Interviewer: The target is a polymerase beta nucleotidyltransferase domain-containing protein from Planctomycetota: MVATREQAIEITGKTKEALEKIYGKRLRMVCLYGSAARGQLHQDSDIDIAVILDRITDRFEEYERISQIGSDMSLSYDTLVSFLLVSESDYQNGRFAVHRIIKKEGIPA

The starting binder is a nanobody, numbered sequentially along its chain: QLQLVESGGGLVQAGGSMRLSCAASRNELIQYMGWHRQAPGKQRELVAKIAFSFTLMADSVKGRFTISRDNTKNTVYLQMNSLKVEDTAVYYCAAKTWINDELYWGQGTQVTVSS

Co-folded model of the target and the binder:
């Protein structure tokens, strides 16, 4: 199945809903970025979703906590739904290039 | 700089097995790694991806190929079993870092499956 930009936006919204149940107030933002946000999806493109949390002390633990959501979304849409966990401070400071891309081009859910 | 070095390709009989390896340099933080392949005259296609505990296998290789990762060595493996002539392709390692939005690619390794 080829993901559309509309489907990517839908996935992002559903992801936010699911993550709110896990993180509550720790969840600061969920947004779509990458090729989907730029309207440049191809057959094997990932759906790239940034997940901004208040802070991240153990990245592997946080990824394991959300891995089932990622798996379920990926299976439902037959494509990789990729999560990028970003601390609020790294997002605000634009620590790495990907953080700056998210700030520039991200589509919040 | 992230560098990806594939190894393990070669010639194999149909029905046989082969294991590919991809070693990543230690200077980059890697979000996920994977394998793609490109047969002559065809577009590059996804084979497998791995991110922590999540894996995704292309339908054409499910049950035959397995992807795994050794995080202590930043190395990903593709175990290919029950190989078919249709699996003949150049296999490319790919990695995405959490510090930029683009995939890094290896130079590729040829896998040739003879009948």
């Amino acid at each position: 199945m080829v993901a559309t930009r509309e489907q990517a936006i839908e996935i992002t919204g559903k992801t936010k809903e699911a993550l709110e149940k896990i993180y509550g107030k720790r969840l600061r933002m969920v947004c779509l970025y990458g090729s989907a946000a730029r309207g440049q999806l191809h057959q094997d493109s990932d759906i790239d979703i940034a997940v901004i949390l208040d802070r991240i002390t153990d990245r592997f633990e946080e990824y394991e906590r959300i891995s089932q959501i990622g798996s379920d979304m990926s299976l439902s849409y037959d494509t990789l739904v990729s999560f990028l966990l970003v601390s609020e401070s790294d997002y605000q400071n634009g620590r790495f290039a990907v953080h700056r891309i998210i700030k520039k081009e991200g589509i919040p859910a | 700089q992230l560098q990806l070095v594939e190894s393990g390709g070669g010639l194999v009989q149909a029905g046989g097995s082969m294991r590919l390896s991809c070693a990543a340099s230690r200077n980059e933080l890697i979000q996920y790694m994977g394998w793609h392949r490109q047969a002559p005259g065809k577009q590059r296609e996804l084979v497998a991806k791995i991110a922590f505990s999540f894996t995704l296998m292309a339908d054409s290789v499910k049950g035959r190929f397995t992807i795994s990762r050794d995080n202590t060595k930043n190395t990903v493996y593709l175990q290919m079993n029950s190989l078919k002539v249709e699996d003949t392709a150049v296999y490319y390692c790919a990695a995405k870092t959490w510090i930029n939005d683009e995939l890094y690619w290896g130079q590729g390794t040829q896998v040739t499956v003879s009948s």

Designer: All structures and outcomes here are computed predictions, with no experiment to confirm them.

Interviewer: The first design is K49L+D101W. Binder K49 in CDR2 forms a salt bridge with target D46, and binder D101 in CDR3 forms one with target R38. Describe the change in predicted affinity.

Designer: It falls sharply, and the binder has no reliable placement. Losing those charge pairs is a plausible cause, though neither edit is isolated.

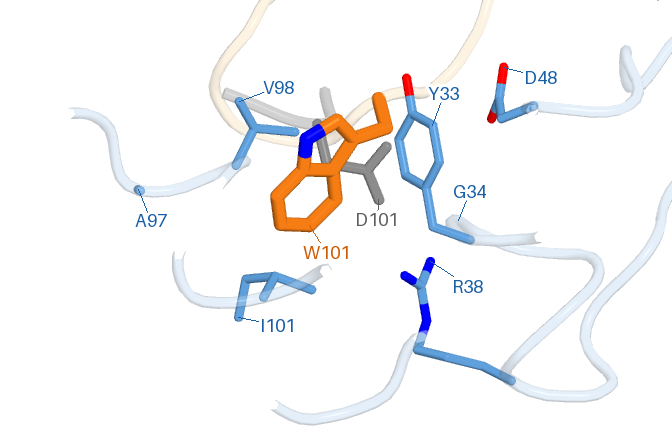
D101W is shown near target Y33, R38 and D48, with the old side chain gray, the new one orange and target residues blue. Throughout, dashed lines are the polar contacts of just the one model drawn; the description keeps to bonds found in a majority of the models.

Interviewer: Take Y32W+I99T. Binder Y32 in CDR1 hydrogen-bonds to target D46, while binder I99 in CDR3 rests against target F96. With only these differences, would binding remain the same?

Designer: No, it is predicted to decrease, and the pose becomes uncertain. Tryptophan may fit poorly, or threonine may offer the target's ring too little nonpolar surface.

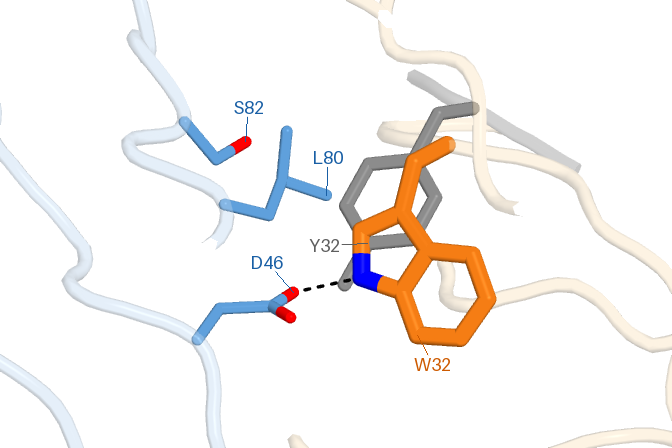
Y32W is shown with target D46, L80 and S82.

Interviewer: Binder F52 in CDR2 lies against target F60 and Y63, and binder W98 in CDR3 against target F96. After F52Y+W98L, is binding more or less avid?

Designer: Less avid, the prediction suggests. Without a dependable pose, the contacts cannot say why.

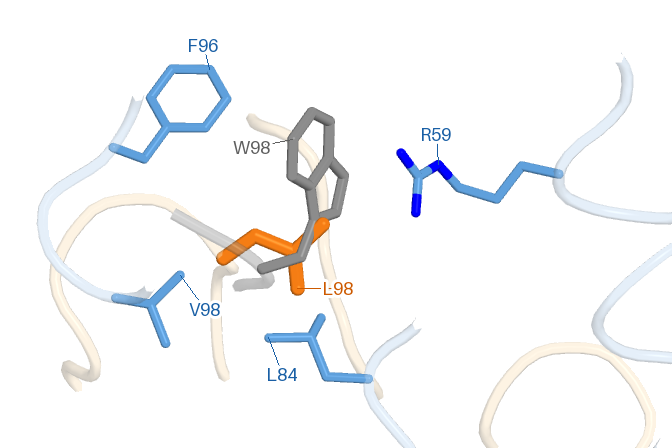
W98L is shown with target R59, L84 and F96.

Interviewer: In L56I+N100H, the binder's old leucine touches target L80, and its asparagine grazes target A97 and V98. What happens to predicted affinity?

Designer: It falls, and no clear binding arrangement emerges. Isoleucine's branching or histidine's ring might disturb its loop, but that is conjecture.

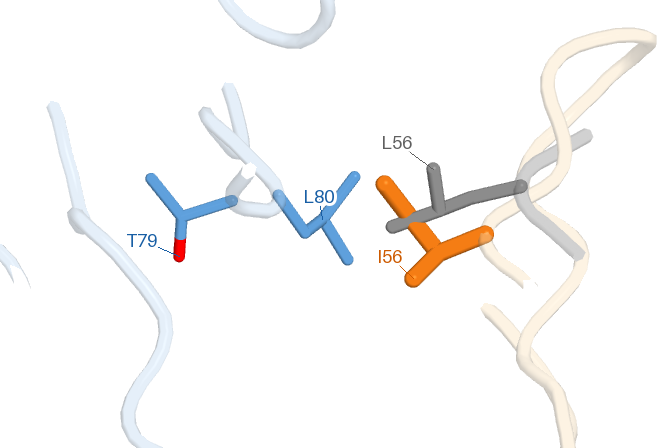
L56I is shown with target T79 and L80.

Interviewer: In CDR2, binder S53 skims target S67, while binder F54 covers target S71, S74 and L80. Would S53N+F54T leave binding the same?

Designer: No, modelled binding weakens, with the placement in doubt. Threonine probably cannot cover the surface that the ring does.

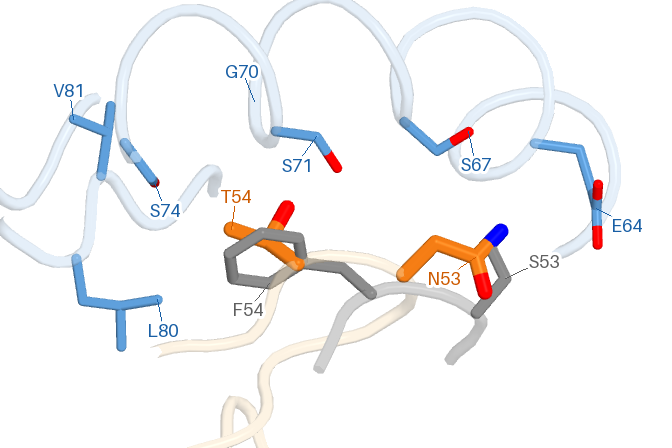
S53N+F54T is shown with target S67, S71, S74 and L80.

Interviewer: S53N+I99V pairs that serine edit with shortening the isoleucine on target F96. Is binding more or less avid?

Designer: Apparently neither; predicted binding looks unchanged. Binder V99 still meets target F96, and binder N53 brushes target S67 and S71. Since S53N is tolerated here, F54T is the likelier cause of the previous loss.

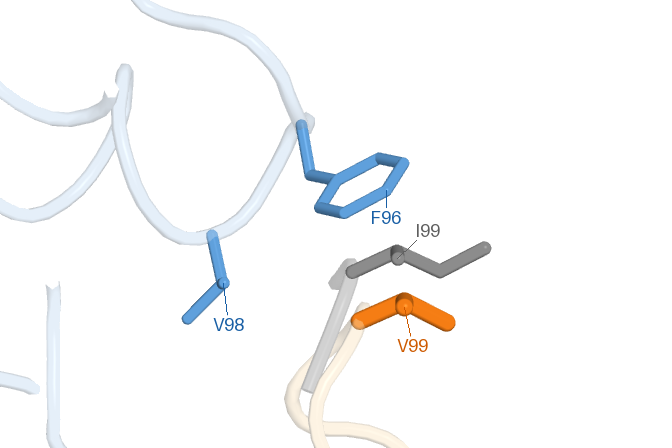
I99V is shown with target F96 and V98.

Interviewer: K49Y+F54D replaces the lysine paired with target D46 and the ring over target S74 and L80. Describe the effect on predicted affinity.

Designer: It drops steeply, leaving no trustworthy pose. Tyrosine cannot keep the salt bridge, and aspartate brings charge beside a target leucine, so either could hurt.

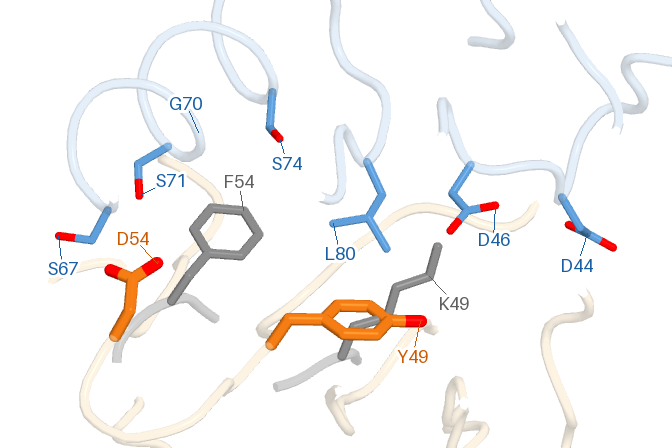
K49Y+F54D is shown with target D44, D46, S74 and L80.

Interviewer: Binder S53 only just reaches target S67, as binder N100 does target A97 and V98. If S53T+N100M were the only difference, would binding stay the same?

Designer: Yes, it is expected to stay about level. Binder T53 hydrogen-bonds to target S71, and binder M100 grazes target V98. The new bond may merely replace one with water.

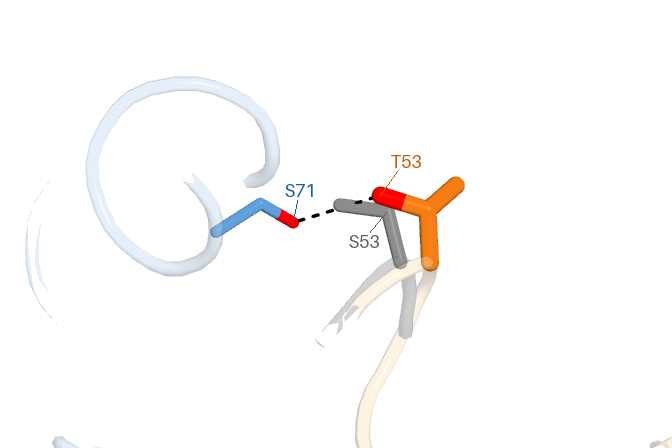
S53T is shown by target S71, with the old binder laid onto the new pose.

Interviewer: Y32F+F54T removes the hydroxyl bonded to target D46 and the ring lying on target S71, S74 and L80. Does the binder hold more or less avidly?

Designer: Far less avidly in the prediction, which settles on no firm placement. This is worse than S53N+F54T, hinting that the tyrosine's hydroxyl contributes too.

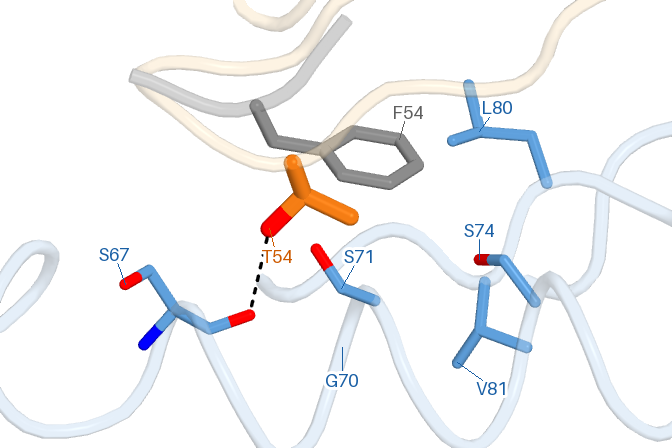
F54T is shown with target S71, S74 and L80.

Interviewer: F54V+I99Y changes that same ring, along with the isoleucine against target F96. How does predicted affinity respond?

Designer: It falls a long way, and the new contacts are unresolved. Valine is hydrophobic but may be too short, while tyrosine may crowd CDR3 where it pairs with the target's backbone.

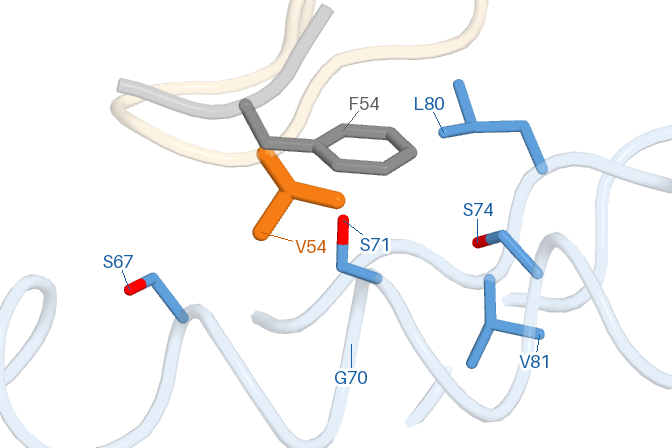
F54V is shown with target G70, S71, S74 and L80.

Interviewer: S53A+W98L trims the serine near target S67 and the tryptophan on target F96. Would binding remain the same?

Designer: Yes, roughly, as modelled. Binder L98 lies against target Y63, and binder A53 skims target S71. Binder Q31 also gains contact with target S82 and F83, so rearranged packing may compensate for the missing tryptophan.

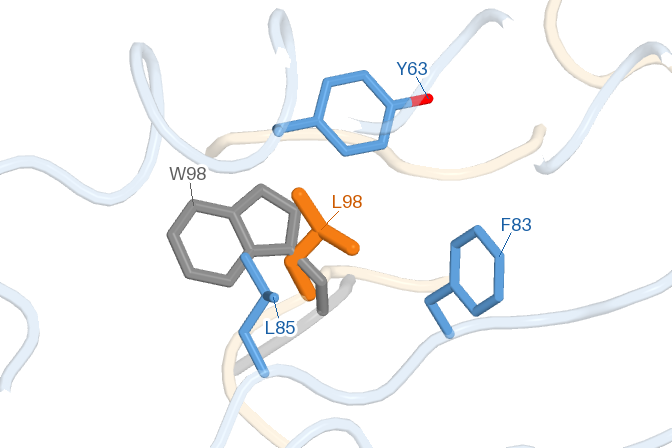
W98L is shown with target Y63, F83 and L85, with the old binder laid onto the new pose.

Interviewer: K49L+I99T replaces the binder's partners for target D46 and F96. Is binding more or less avid?

Designer: Much less avid, by prediction, with no convincing pose. Every design lacking binder K49 has dropped heavily, which suggests its charge matters, although it never changes alone.

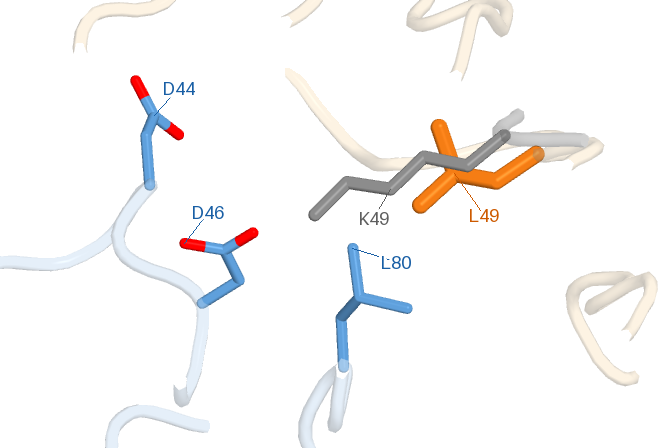
K49L is shown with target D44, D46 and L80.

Interviewer: Consider Y32N+D101W. Binder Y32 bonds to target D46, while binder D101 pairs with target R38 but sits near the like-charged target D48. Describe the change in predicted affinity.

Designer: It holds about steady. Binder N32 touches target L80 and hydrogen-bonds to target S82, while binder W101 nestles against target Y33, V98 and I101. These contacts, and relief from repulsion, may offset the losses. That also points toward K49L as the trouble in the first design.

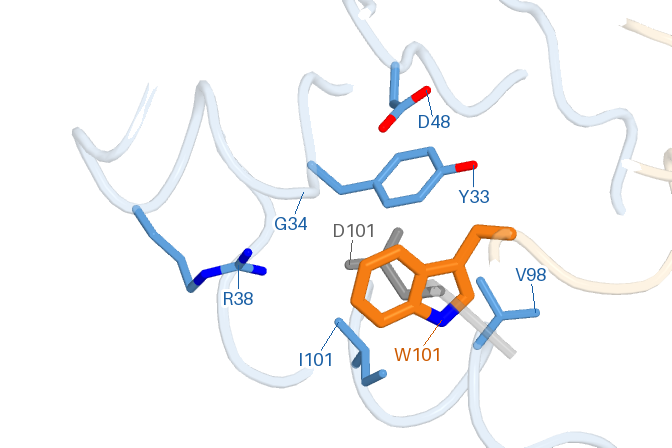
D101W is shown with target Y33, R38, V98 and I101.

Interviewer: F54L+I99W shrinks the side chain over target S74 and L80 and enlarges the one on target F96. Would binding be unchanged?

Designer: No, computed binding decreases greatly, and the binder's position is unclear. Leucine may be a poor substitute for a flat ring, or tryptophan may be too bulky.

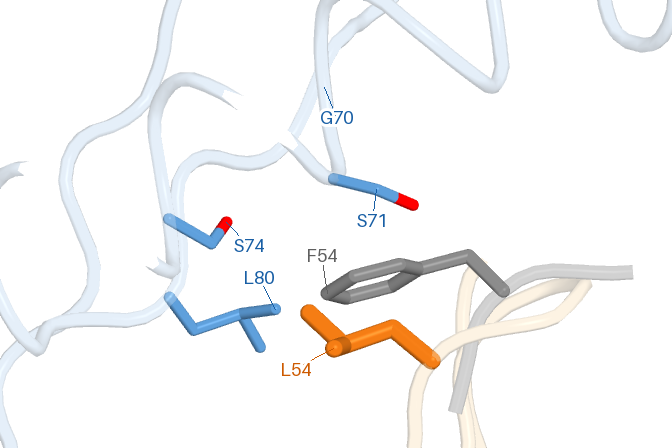
F54L is shown with target S71, S74 and L80.

Interviewer: In CDR3, binder K96 forms a salt bridge with target D48, and binder W98 leans on target F96. After K96R+W98Y, is binding more or less avid?

Designer: More avid, the prediction indicates, so this replaces the starting sequence as the working design. Binder R96 bridges to target D46 and D48, and binder Y98 sits against target R59, Y63 and L84. Arginine's broad charged group probably suits the neighbouring carboxylates, but either edit could supply the gain.

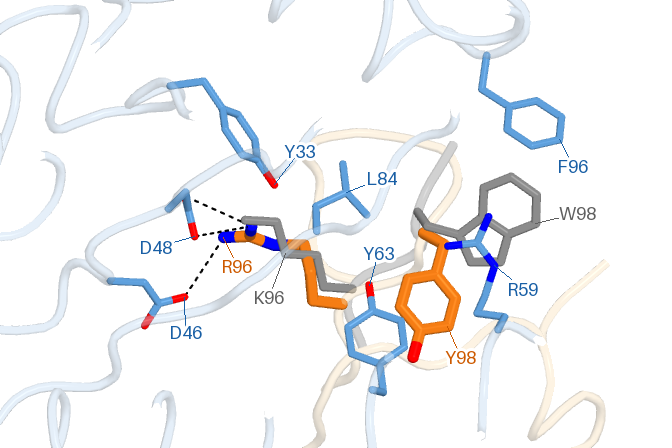
K96R+W98Y is shown with target D46, D48, R59, Y63 and L84.

Interviewer: On that working design, Y32F+D101T removes the hydroxyl bonded to target D46 and the charge paired with target R38. What does predicted affinity do?

Designer: It falls. Binder F32 still lies against target D46 and L80 but cannot hydrogen-bond, binder T101 touches target V98, and binder K49 loses contact with target L80. Unlike Y32N+D101W, this pair seems to offer little in return for the polar contacts it removes.

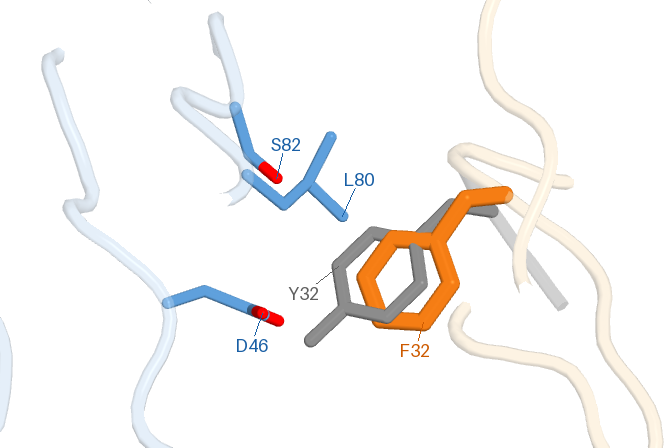
Y32F is shown with target D46, L80 and S82.

Interviewer: Binder F52 now rests on target Y63 and S67, and binder N100 brushes target V98. If F52Y+N100Q were the only difference from the working design, would binding remain the same?

Designer: No, it is predicted to increase greatly, and this becomes the working design. Binder Y52 lies along target S67, G70 and S71 and hydrogen-bonds to the backbone of target V81 and F83, while binder Q31 loses its bonds to target S82 and F83. Binder Q100 stays marginal, so the new hydroxyl is the likelier contributor. Still, F52Y+W98L lost ground, so any benefit may depend on the surrounding residues.

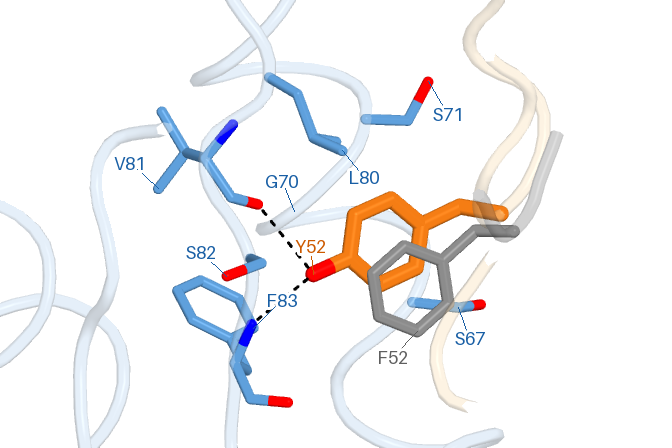
F52Y is shown with target S67, G70, S71, V81 and F83.

Interviewer: Here binder F54 covers target S74, L75, T79 and L80, while binder I99 touches target F96 and bonds backbone to backbone with target V98. After F54G+I99L, is binding more or less avid?

Designer: Far less avid, as modelled, and the pose shifts. Binder G54 hardly reaches target S71 and L80, and binder L99 makes no lasting contact. Both loops seem to lose an anchor, which renewed bonding by binder Q31 does not make up for.

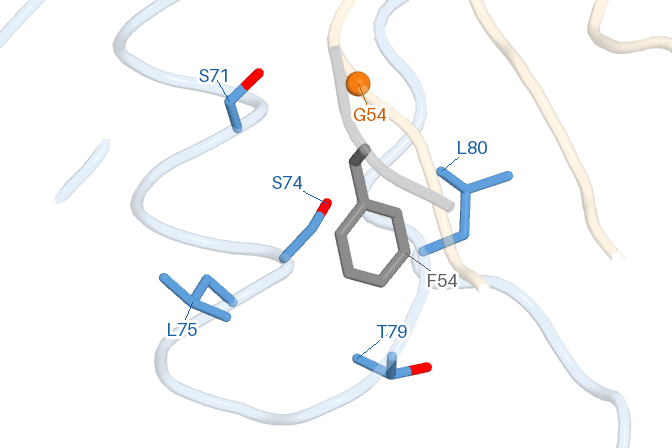
F54G is shown with target S74, L75, T79 and L80.

Interviewer: Binder I30 in CDR1 has no consistent target contact, while binder S53 now hydrogen-bonds to target S71. Describe the change in predicted affinity from I30V+S53G.

Designer: It falls. Binder V30 remains uninvolved, and binder G53 only grazes target S71. Binder Q31 regains its hydrogen bonds, but binder Y32 loses its packing against target D46. The missing hydroxyl or a floppier loop may explain the decline, though I30V could contribute.

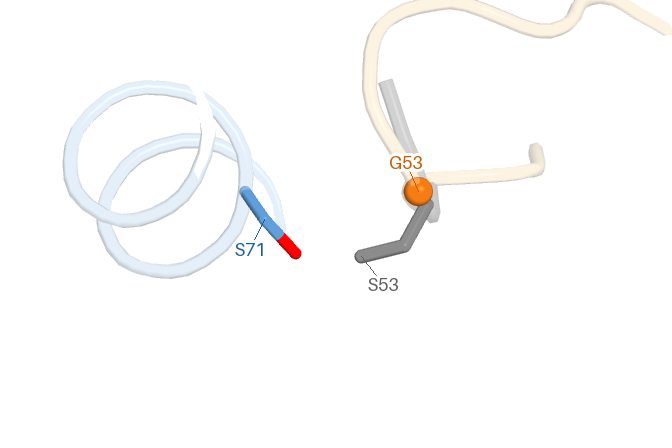
S53G is shown with target S71.

Interviewer: Which design is best overall?

Designer: The one carrying F52Y+K96R+W98Y+N100Q, predicted to bind far better than the start, with moderate confidence in its interface: QLQLVESGGGLVQAGGSMRLSCAASRNELIQYMGWHRQAPGKQRELVAKIAYSFTLMADSVKGRFTISRDNTKNTVYLQMNSLKVEDTAVYYCAARTYIQDELYWGQGTQVTVSS

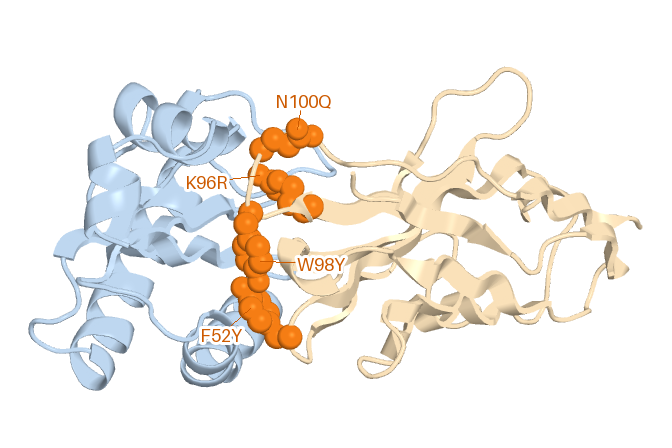
The whole final complex is shown with the target pale blue, the binder pale orange and side chains that differ from the start as orange spheres.

Interviewer: What does this target want from a binder?

Designer: The predictions favor positive charge facing target D46 and D48, supplied by binder K49 and R96, with a hydrogen bond from binder Y32 alongside. In CDR2 they favor Y52 reaching the backbone of the target's strand, a small hydroxyl at 53, and the F54 ring spread between the target's helix and its L80. In CDR3 they favor Y98 against target R59 and L84, and a hydrophobic, beta-branched isoleucine or valine at 99 against target F96. Binder D101 pairs with target R38, though tryptophan is tolerated there alongside Y32N.

Because the edits come in pairs, these preferences are inferences. The predictions argue against neutralizing binder K49, replacing the F54 ring with a smaller side chain, putting a polar or bulky aromatic residue at 99, and removing polar contacts without supplying others.